# A minibinder against an alpha/beta hydrolase

A tryptophan stands out at this site on the target, an alpha/beta hydrolase from Lactobacillaceae. It sits on a helix beside a leucine and an arginine, near a largely nonpolar strand. All structures and binding effects here are model predictions, not experimental findings.

Target sequence: MKILTQSLPNSPTAYLQGYLRENADSSVTYPTVIIVPGGSYTHIPEQQAEDLALAWVARGYQAFFLRYSFISEKTPLLPNPVIELAQSVAAIHAHATTWHVDLHRLVVAGFSVGGHITALFNDWWSEADFNQQAHTTPEQLKVQAVILGYPVISPKLGFPTDAPTLATWTDSPTKIAADQHVTSTNGPNVHLGNG

Starting binder, 80 residues: MAILVEPTEDGLYVITLIMYLDDDDDNIEEFVEDLKEILEDVVKILAPDYKIVGYEEITEDNVIILKIYLEEKTEEERRR

Here is the predicted structure of the unmutated complex.
Amino acid sequence: MKILTQSLPNSPTAYLQGYLRENADSSVTYPTVIIVPGGSYTHIPEQQAEDLALAWVARGYQAFFLRYSFISEKTPLLPNPVIELAQSVAAIHAHATTWHVDLHRLVVAGFSVGGHITALFNDWWSEADFNQQAHTTPEQLKVQAVILGYPVISPKLGFPTDAPTLATWTDSPTKIAADQHVTSTNGPNVHLGNG
Amino acid sequence: MAILVEPTEDGLYVITLIMYLDDDDDNIEEFVEDLKEILEDVVKILAPDYKIVGYEEITEDNVIILKIYLEEKTEEERRR
Repeated sequence: MKILTQSLPNSPTAYLQGYLRENADSSVTYPTVIIVPGGSYTHIPEQQAEDLALAWVARGYQAFFLRYSFISEKTPLLPNPVIELAQSVAAIHAHATTWHVDLHRLVVAGFSVGGHITALFNDWWSEADFNQQAHTTPEQLKVQAVILGYPVISPKLGFPTDAPTLATWTDSPTKIAADQHVTSTNGPNVHLGNG
Repeated sequence: MAILVEPTEDGLYVITLIMYLDDDDDNIEEFVEDLKEILEDVVKILAPDYKIVGYEEITEDNVIILKIYLEEKTEEERRR
């Protein structure tokens, strides 16, 4: 197993931490997960994120976790963590051969505020304005599946209720509400190459 | 450090898997079953006081949506 840290262009503190199965045959690929941890936008539980990544590796996956930017580092924080997730997906696309990644089995799994980041990514990944901000193309952002564990996605579904705390996240709360309609019609994602 | 598994209004916690289908992907059922098994391990790490109690699967033209329901363990189950 190879452990790597990939820096991300948009932030001096954000990084993608990888736990990769090794293979001498460059044509061998594995299903792959990006774990987006929780932590209220103030930290990530790094040991738990590593334990999660290793559970996926034990099941035959290449595994990564994202350490996104925190409110202490950028205020208002959003959309920076979502851009950093997009840049992580794009890095995996760019390195798929050397990292032995099956791009048809790429999964993003986000929990709590990581579920918020993942849900916003799922809403925004094909949008022209978002890709301009992330310096990506929609083709670089394709994933096969997203997993949302208790995401914090709207004022009614777990956003902070006090104005000072919410202001550290965004100056536009309605713009960061994610659509979690569990139908086939999550906007642009229904019509683009993930499925 | 917080485990961020919050209950629904009905007292159940939900993990939602959204999977986008390729027209030519014959192995998608196997992939879904693999993800279910991995999510059992994930729940043990993220939410050790909870257990998976059910699944709801919705399949439409280009999407599978799988809802995975969690329930808090009883005190007996926690001692195991």

The binder's first strand pairs with the target around Q144–Y150, while its first helix lies against the target's L52, W56 and R59. Each variant is made from, and compared with, the best design so far, called the template. Changes always refer to binder residues.

## 1. I45N

The I45N change seems to do little to predicted binding. On the binder's helix, I45 rests against the target's D51 and L52, whereas the polar asparagine finds no lasting partner. The binder shifts and gains a backbone hydrogen bond from its V14 to the target's Y150, which may compensate. The template stays.

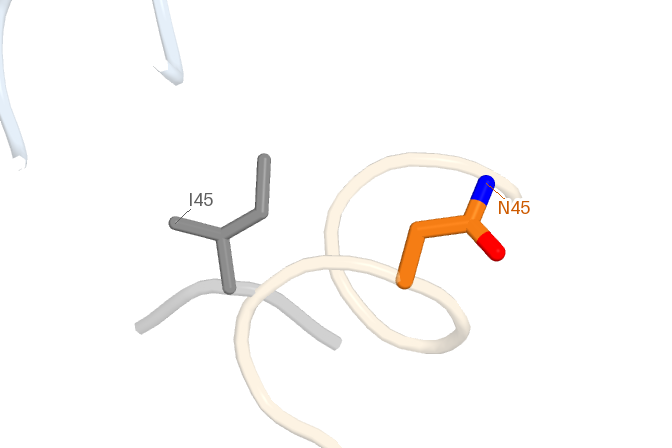
I45N, with the old side chain gray and the new one orange; target residues, blue in these close-ups, are too distant to appear here. In every panel, a dashed line is a polar contact in that particular model; the description keeps to bonds found in a majority of the models.

## 2. I15T

Against the target, the I15T variant is predicted to perform on par with the template. Strand residue I15 covers the target's G149 and Y150; the smaller threonine only grazes Y150. The binder moves, losing backbone bonds to the target's V146 and L148, while its M1 reaches the target's P37, G38 and Q48. These may offset each other, and I15 is kept.

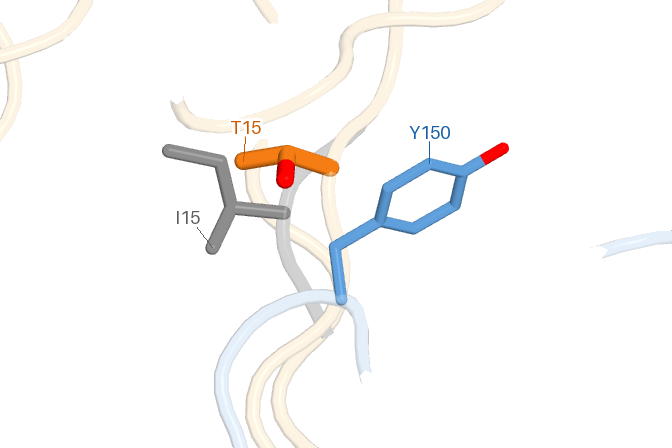
I15T beside the target's Y150.

## 3. E6K/N62V

Note that E6K/N62V is expected to leave the complex about as stable as before. Both are binder loop positions with no steady target contact. K6 now leans on the target's L157, presumably through its hydrocarbon stem, while V62 stays out of the interface. Neither change is kept.

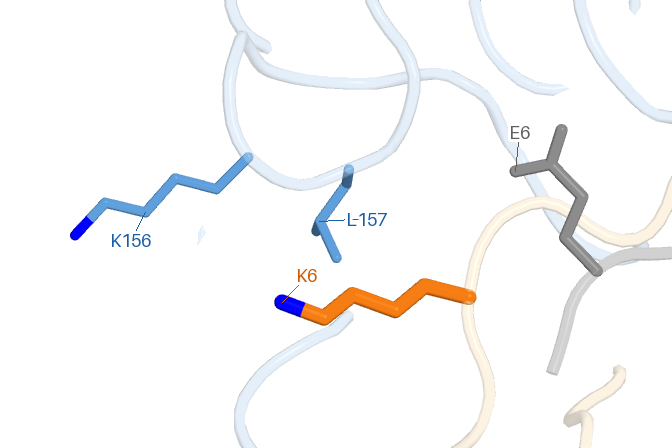
E6K with the target's K156 and L157.

## 4. D25Q/L46S

For the binder carrying D25Q/L46S, predicted association is on par with the template. Loop residue D25 trades its salt bridge with the target's R105 for a glutamine hydrogen bond to the target's H104 backbone. On the helix, serine only brushes the target, where L46 lay against Q48, L52 and F111. New contacts with the target's Y61 may make up the difference. The template stands.

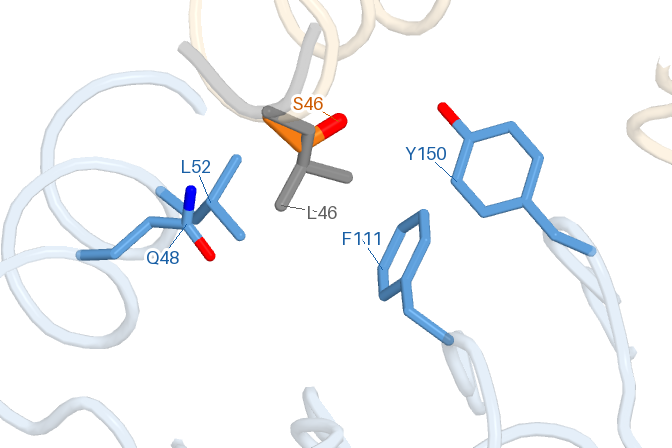
L46S near the target's Q48, L52, F111 and Y150.

## 5. M19Q

With M19Q, the binder is predicted to underperform the template. Strand residue M19 packs against the target's A145, but glutamine makes only glancing contact. As the pose moves, the binder's Y20 loses its backbone bond to the target's Q144, and the salt bridge to the target's R105 breaks. A nonpolar side chain probably helps seat this end of the strand, and M19 stays.

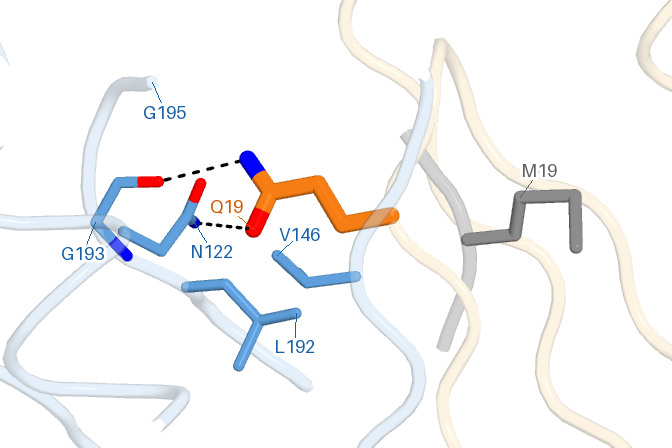
M19Q with the target's N122, V146, L192, G193 and G195.

## 6. L35S/L39I

The L35S/L39I pair seems to hurt predicted binding. Both lie on the binder's helix. I39 still meets the target's I147 as leucine did, but S35 gives up the contact with the target's W56, and contacts with its R105 also go. Uncovering the tryptophan is the likelier cause, though the changes are not separated. Both leucines stay.

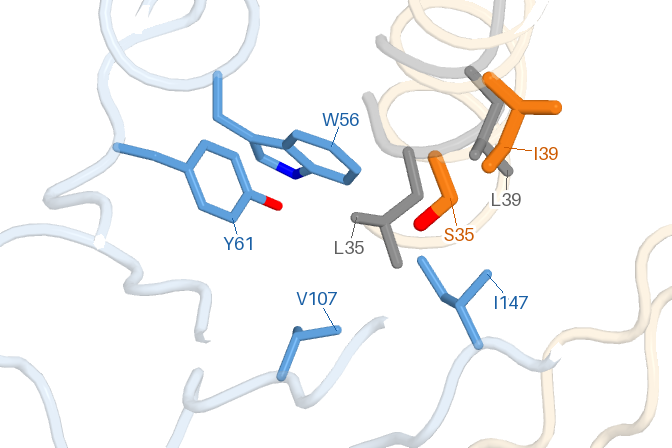
L35S/L39I with the target's W56, Y61, V107 and I147.

## 7. V14Y/L35A

Against the target, V14Y/L35A is predicted to perform far worse than the template. Strand position 14 only skims the target's Y150 as either valine or tyrosine. A35, like serine before it, fails to reach the target's W56, and the R105 contacts again disappear. This fits a need for bulk at 35, but the tyrosine may add a cost of its own. The pair is dropped.

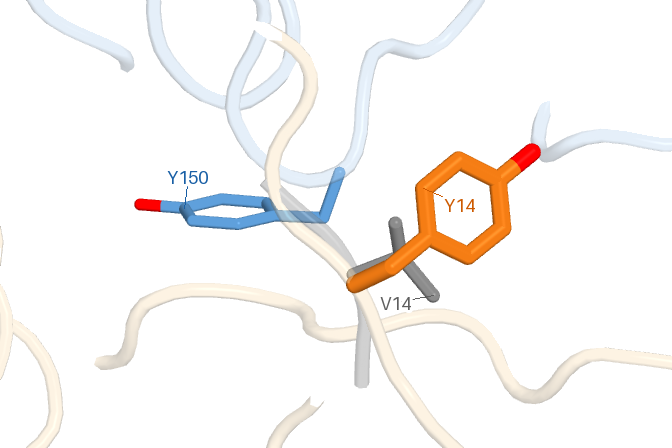
V14Y beside the target's Y150.

## 8. V5M

V5M is expected to leave the strength of the complex essentially unchanged. In this binder loop, valine and methionine both lie against the target's Y150, so the extra length appears to add little. V5 remains.

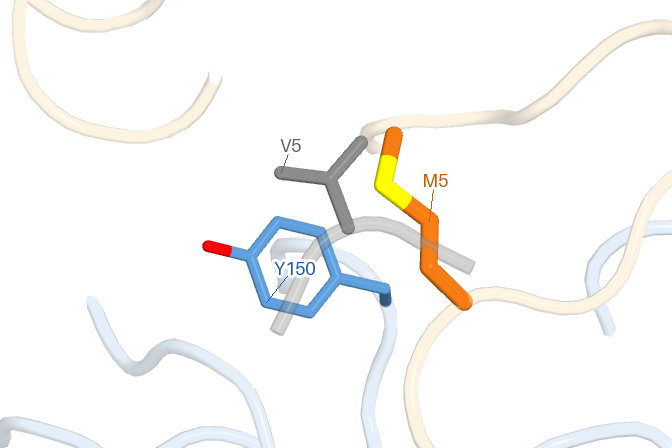
V5M beside the target's Y150.

## 9. I3V/L17E

For the binder carrying I3V/L17E, association is predicted to be less favorable than for the template. Loop position 3 has no steady contact either way. On the strand, L17 packs against the target's I147; glutamate hardly does, and backbone bonds to the target's V146 and L148 are lost. A charge facing nonpolar surface is the plausible culprit, though it is not tested alone. The template stays.

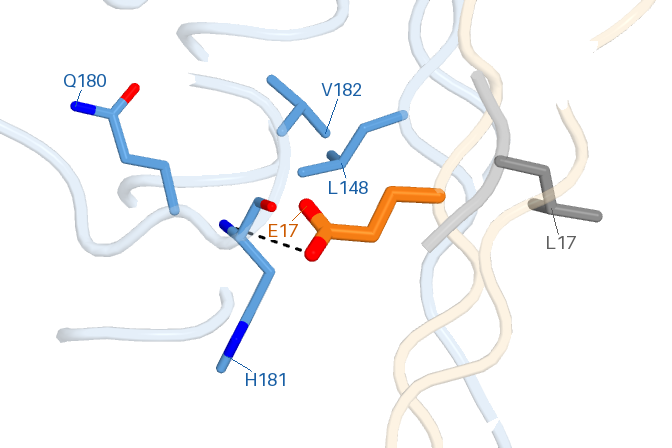
L17E with the target's L148, Q180, H181 and V182.

## 10. L17I/V42A

With L17I/V42A, the binder underperforms the template in the prediction. I17 preserves the strand's contact with the target's I147. On the helix, V42 touches the target's L52, W56 and F111, while alanine scarcely reaches L52. An underfilled site could explain the loss, although isoleucine's different branching may contribute. Neither change is kept.

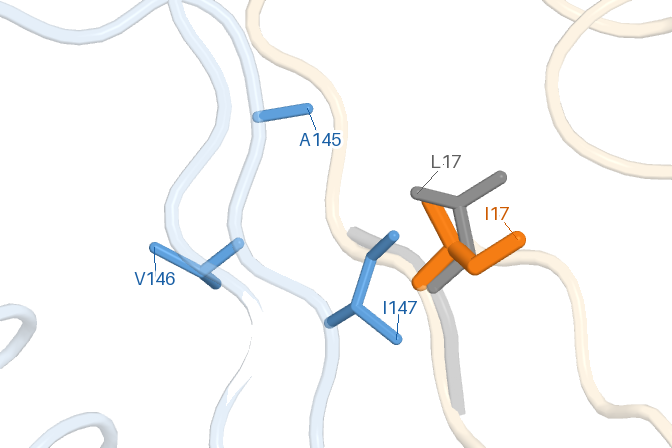
L17I with the target's A145, V146 and I147.

## 11. V5I

The V5I change seems to make little difference to predicted binding. Isoleucine keeps the loop against the target's Y150 and also reaches P151 as the pose shifts. Together with V5M, this suggests that extra nonpolar bulk is tolerated here but unrewarded. V5 stays.

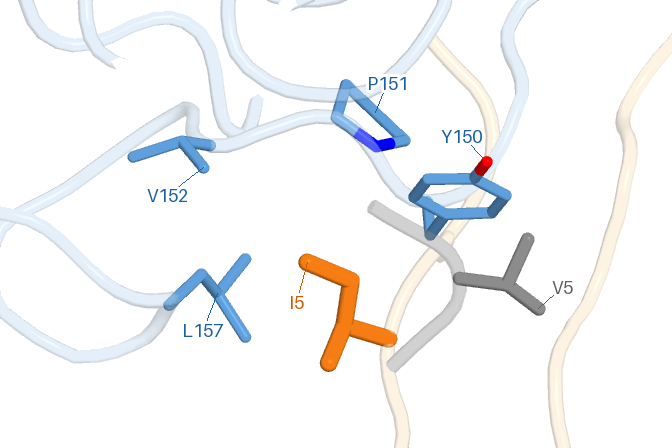
V5I with the target's Y150, P151, V152 and L157.

## 12. E6Q

The E6Q variant is computed to perform about as well as the template. Glutamine settles against the target's Y150, where glutamate had no lasting contact, and the binder's M1 reaches the target's P37 and Q48. As with lysine at this loop position, added contact brings no clear gain, so E6 remains.

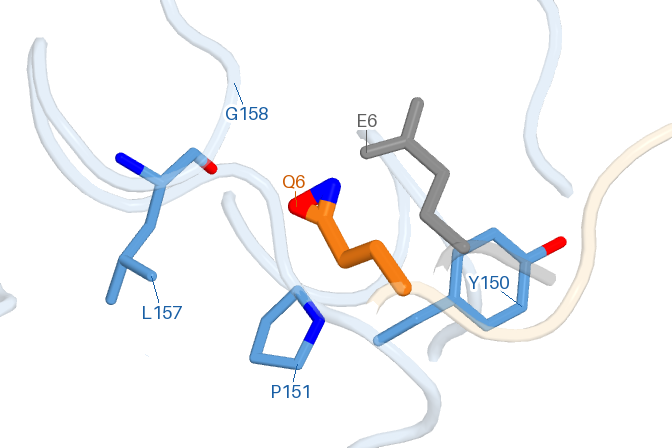
E6Q with the target's Y150, P151, L157 and G158.

## 13. V14L/F31E

Note that V14L/F31E is expected to weaken the complex greatly. Strand position 14 remains marginal in its contacts. On the helix, F31 lies against the target's R105 and V107, but glutamate holds neither, despite arginine's opposite charge. The binder's D25 also loses its bridge to R105. Losing the ring plausibly matters, though L14 may share responsibility. The template stands.

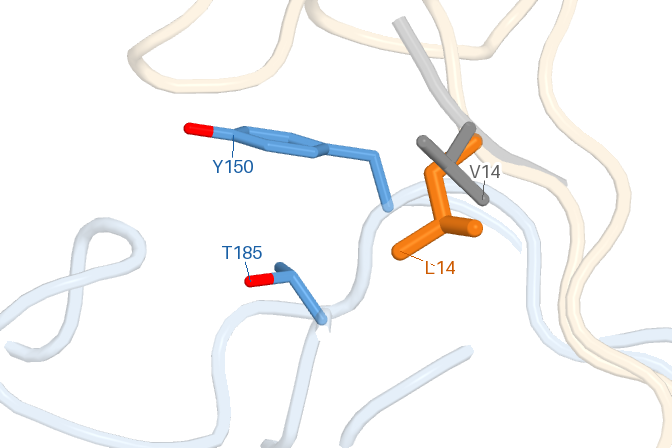
V14L with the target's Y150 and T185.

## 14. I3E/F31W

For the binder carrying I3E/F31W, predicted association is favored over the template. W31 retains phenylalanine's packing against the target's R105 and V107, extends to Q144 and hydrogen-bonds to Y61. Indole offers both a broad face and an NH donor, which suits this mixed surface. Loop residue E3 only grazes the target's S40 and S112, so tryptophan is the likelier contributor, though it is not isolated. This variant becomes the template.

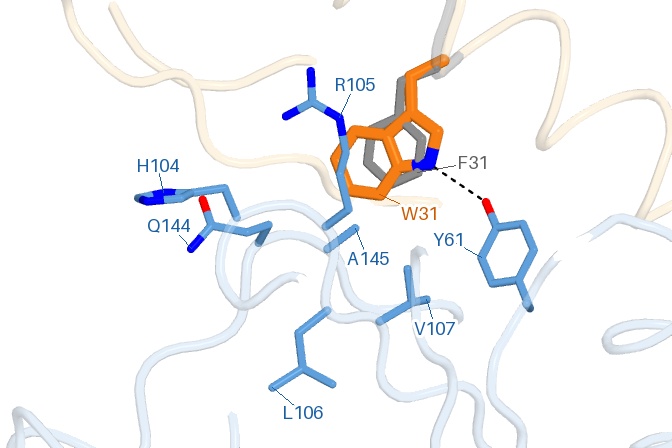
F31W with the target's Y61, H104, R105, L106, V107, Q144 and A145.

## 15. V42N

With V42N, the binder is predicted to outperform the new template. Asparagine gives up valine's contact with the target's F111, but still packs against L52 and W56 and adds a hydrogen bond to W56. The pose adjusts, and the binder's D34 gains a hydrogen bond to the target's Y61. Unlike alanine, asparagine apparently fills enough space while supplying a polar partner for the tryptophan. The template now carries I3E/F31W/V42N.

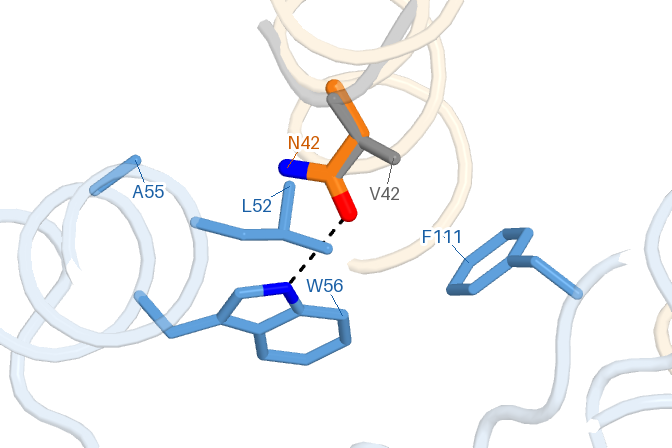
V42N with the target's L52, A55, W56 and F111.

## 16. V14L/L39W

The V14L/L39W pair seems to hurt predicted binding severely. In this template, V14 makes a backbone hydrogen bond to the target's Y150, which L14 loses. On the helix, W39 keeps leucine's contact with the target's I147 and adds F111, but its bulk may displace the binder. Every variant replacing V14 fares much worse, perhaps because beta-branched valine favors the strand, yet each carries a second change. The pair is dropped.

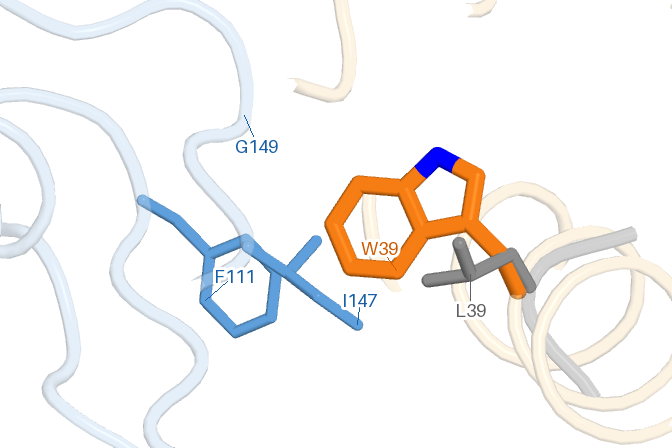
L39W with the target's F111, I147 and G149.

## 17. L17F/D34E

Against the target, L17F/D34E is predicted to perform on par with the template. F17 moves from leucine's partner, the target's I147, to F111 and G149. The strand pairing slips by two residues, so the binder's T16 bonds to the target's Y150 instead of L148. On the helix, E34 keeps the hydrogen bond to the target's Y61 but loses the salt bridge to R59. The rearrangement offers no clear advantage, and the template stays.

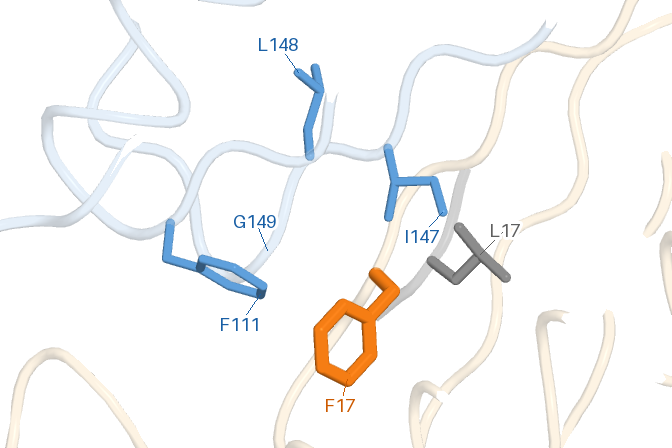
L17F with the target's F111, I147, L148 and G149.

## The resulting design

The best design is variant 15, carrying I3E/F31W/V42N. It is predicted to bind better than the starting binder, and its interface is modelled with confidence.

Final sequence: MAELVEPTEDGLYVITLIMYLDDDDDNIEEWVEDLKEILEDNVKILAPDYKIVGYEEITEDNVIILKIYLEEKTEEERRR

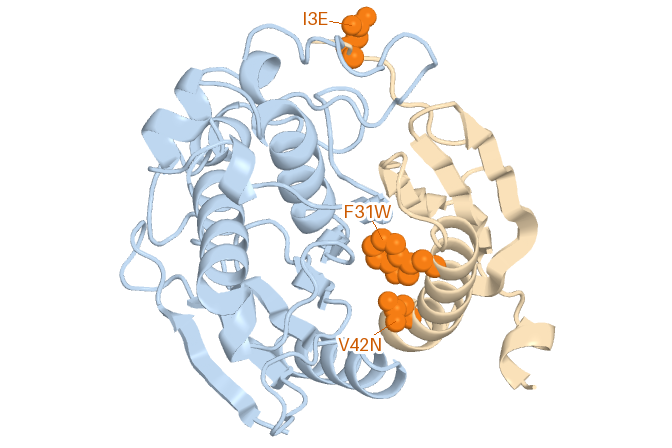
The final complex, with the target pale blue, the binder pale orange and the side chains that differ from the start as orange spheres.

## What this target wants

The predictions favor a binder strand that pairs through backbone bonds at 14, 16, 18 and 20 with the target's Y150, L148, V146 and Q144. Nonpolar side chains suit 17 and 19, facing the target's I147 and A145, and valine is the safest choice at 14.

On the binder's helix, they favor tryptophan at 31, against the target's R105, V107 and Y61, and asparagine at 42, bonding to the target's W56. The binder's L35 and I38 also cover W56, its L39 meets I147, and its acidic residues at 34, 37 and 41 pair with the target's R59. Binder positions 5, 6, 15 and 45 appear more forgiving.

The clearest change to avoid is glutamine at 19. Glutamate at 17 or 31, very small residues at 35 or 42, larger residues at 14 and tryptophan at 39 also look unfavorable in the predictions, although that evidence comes from paired changes.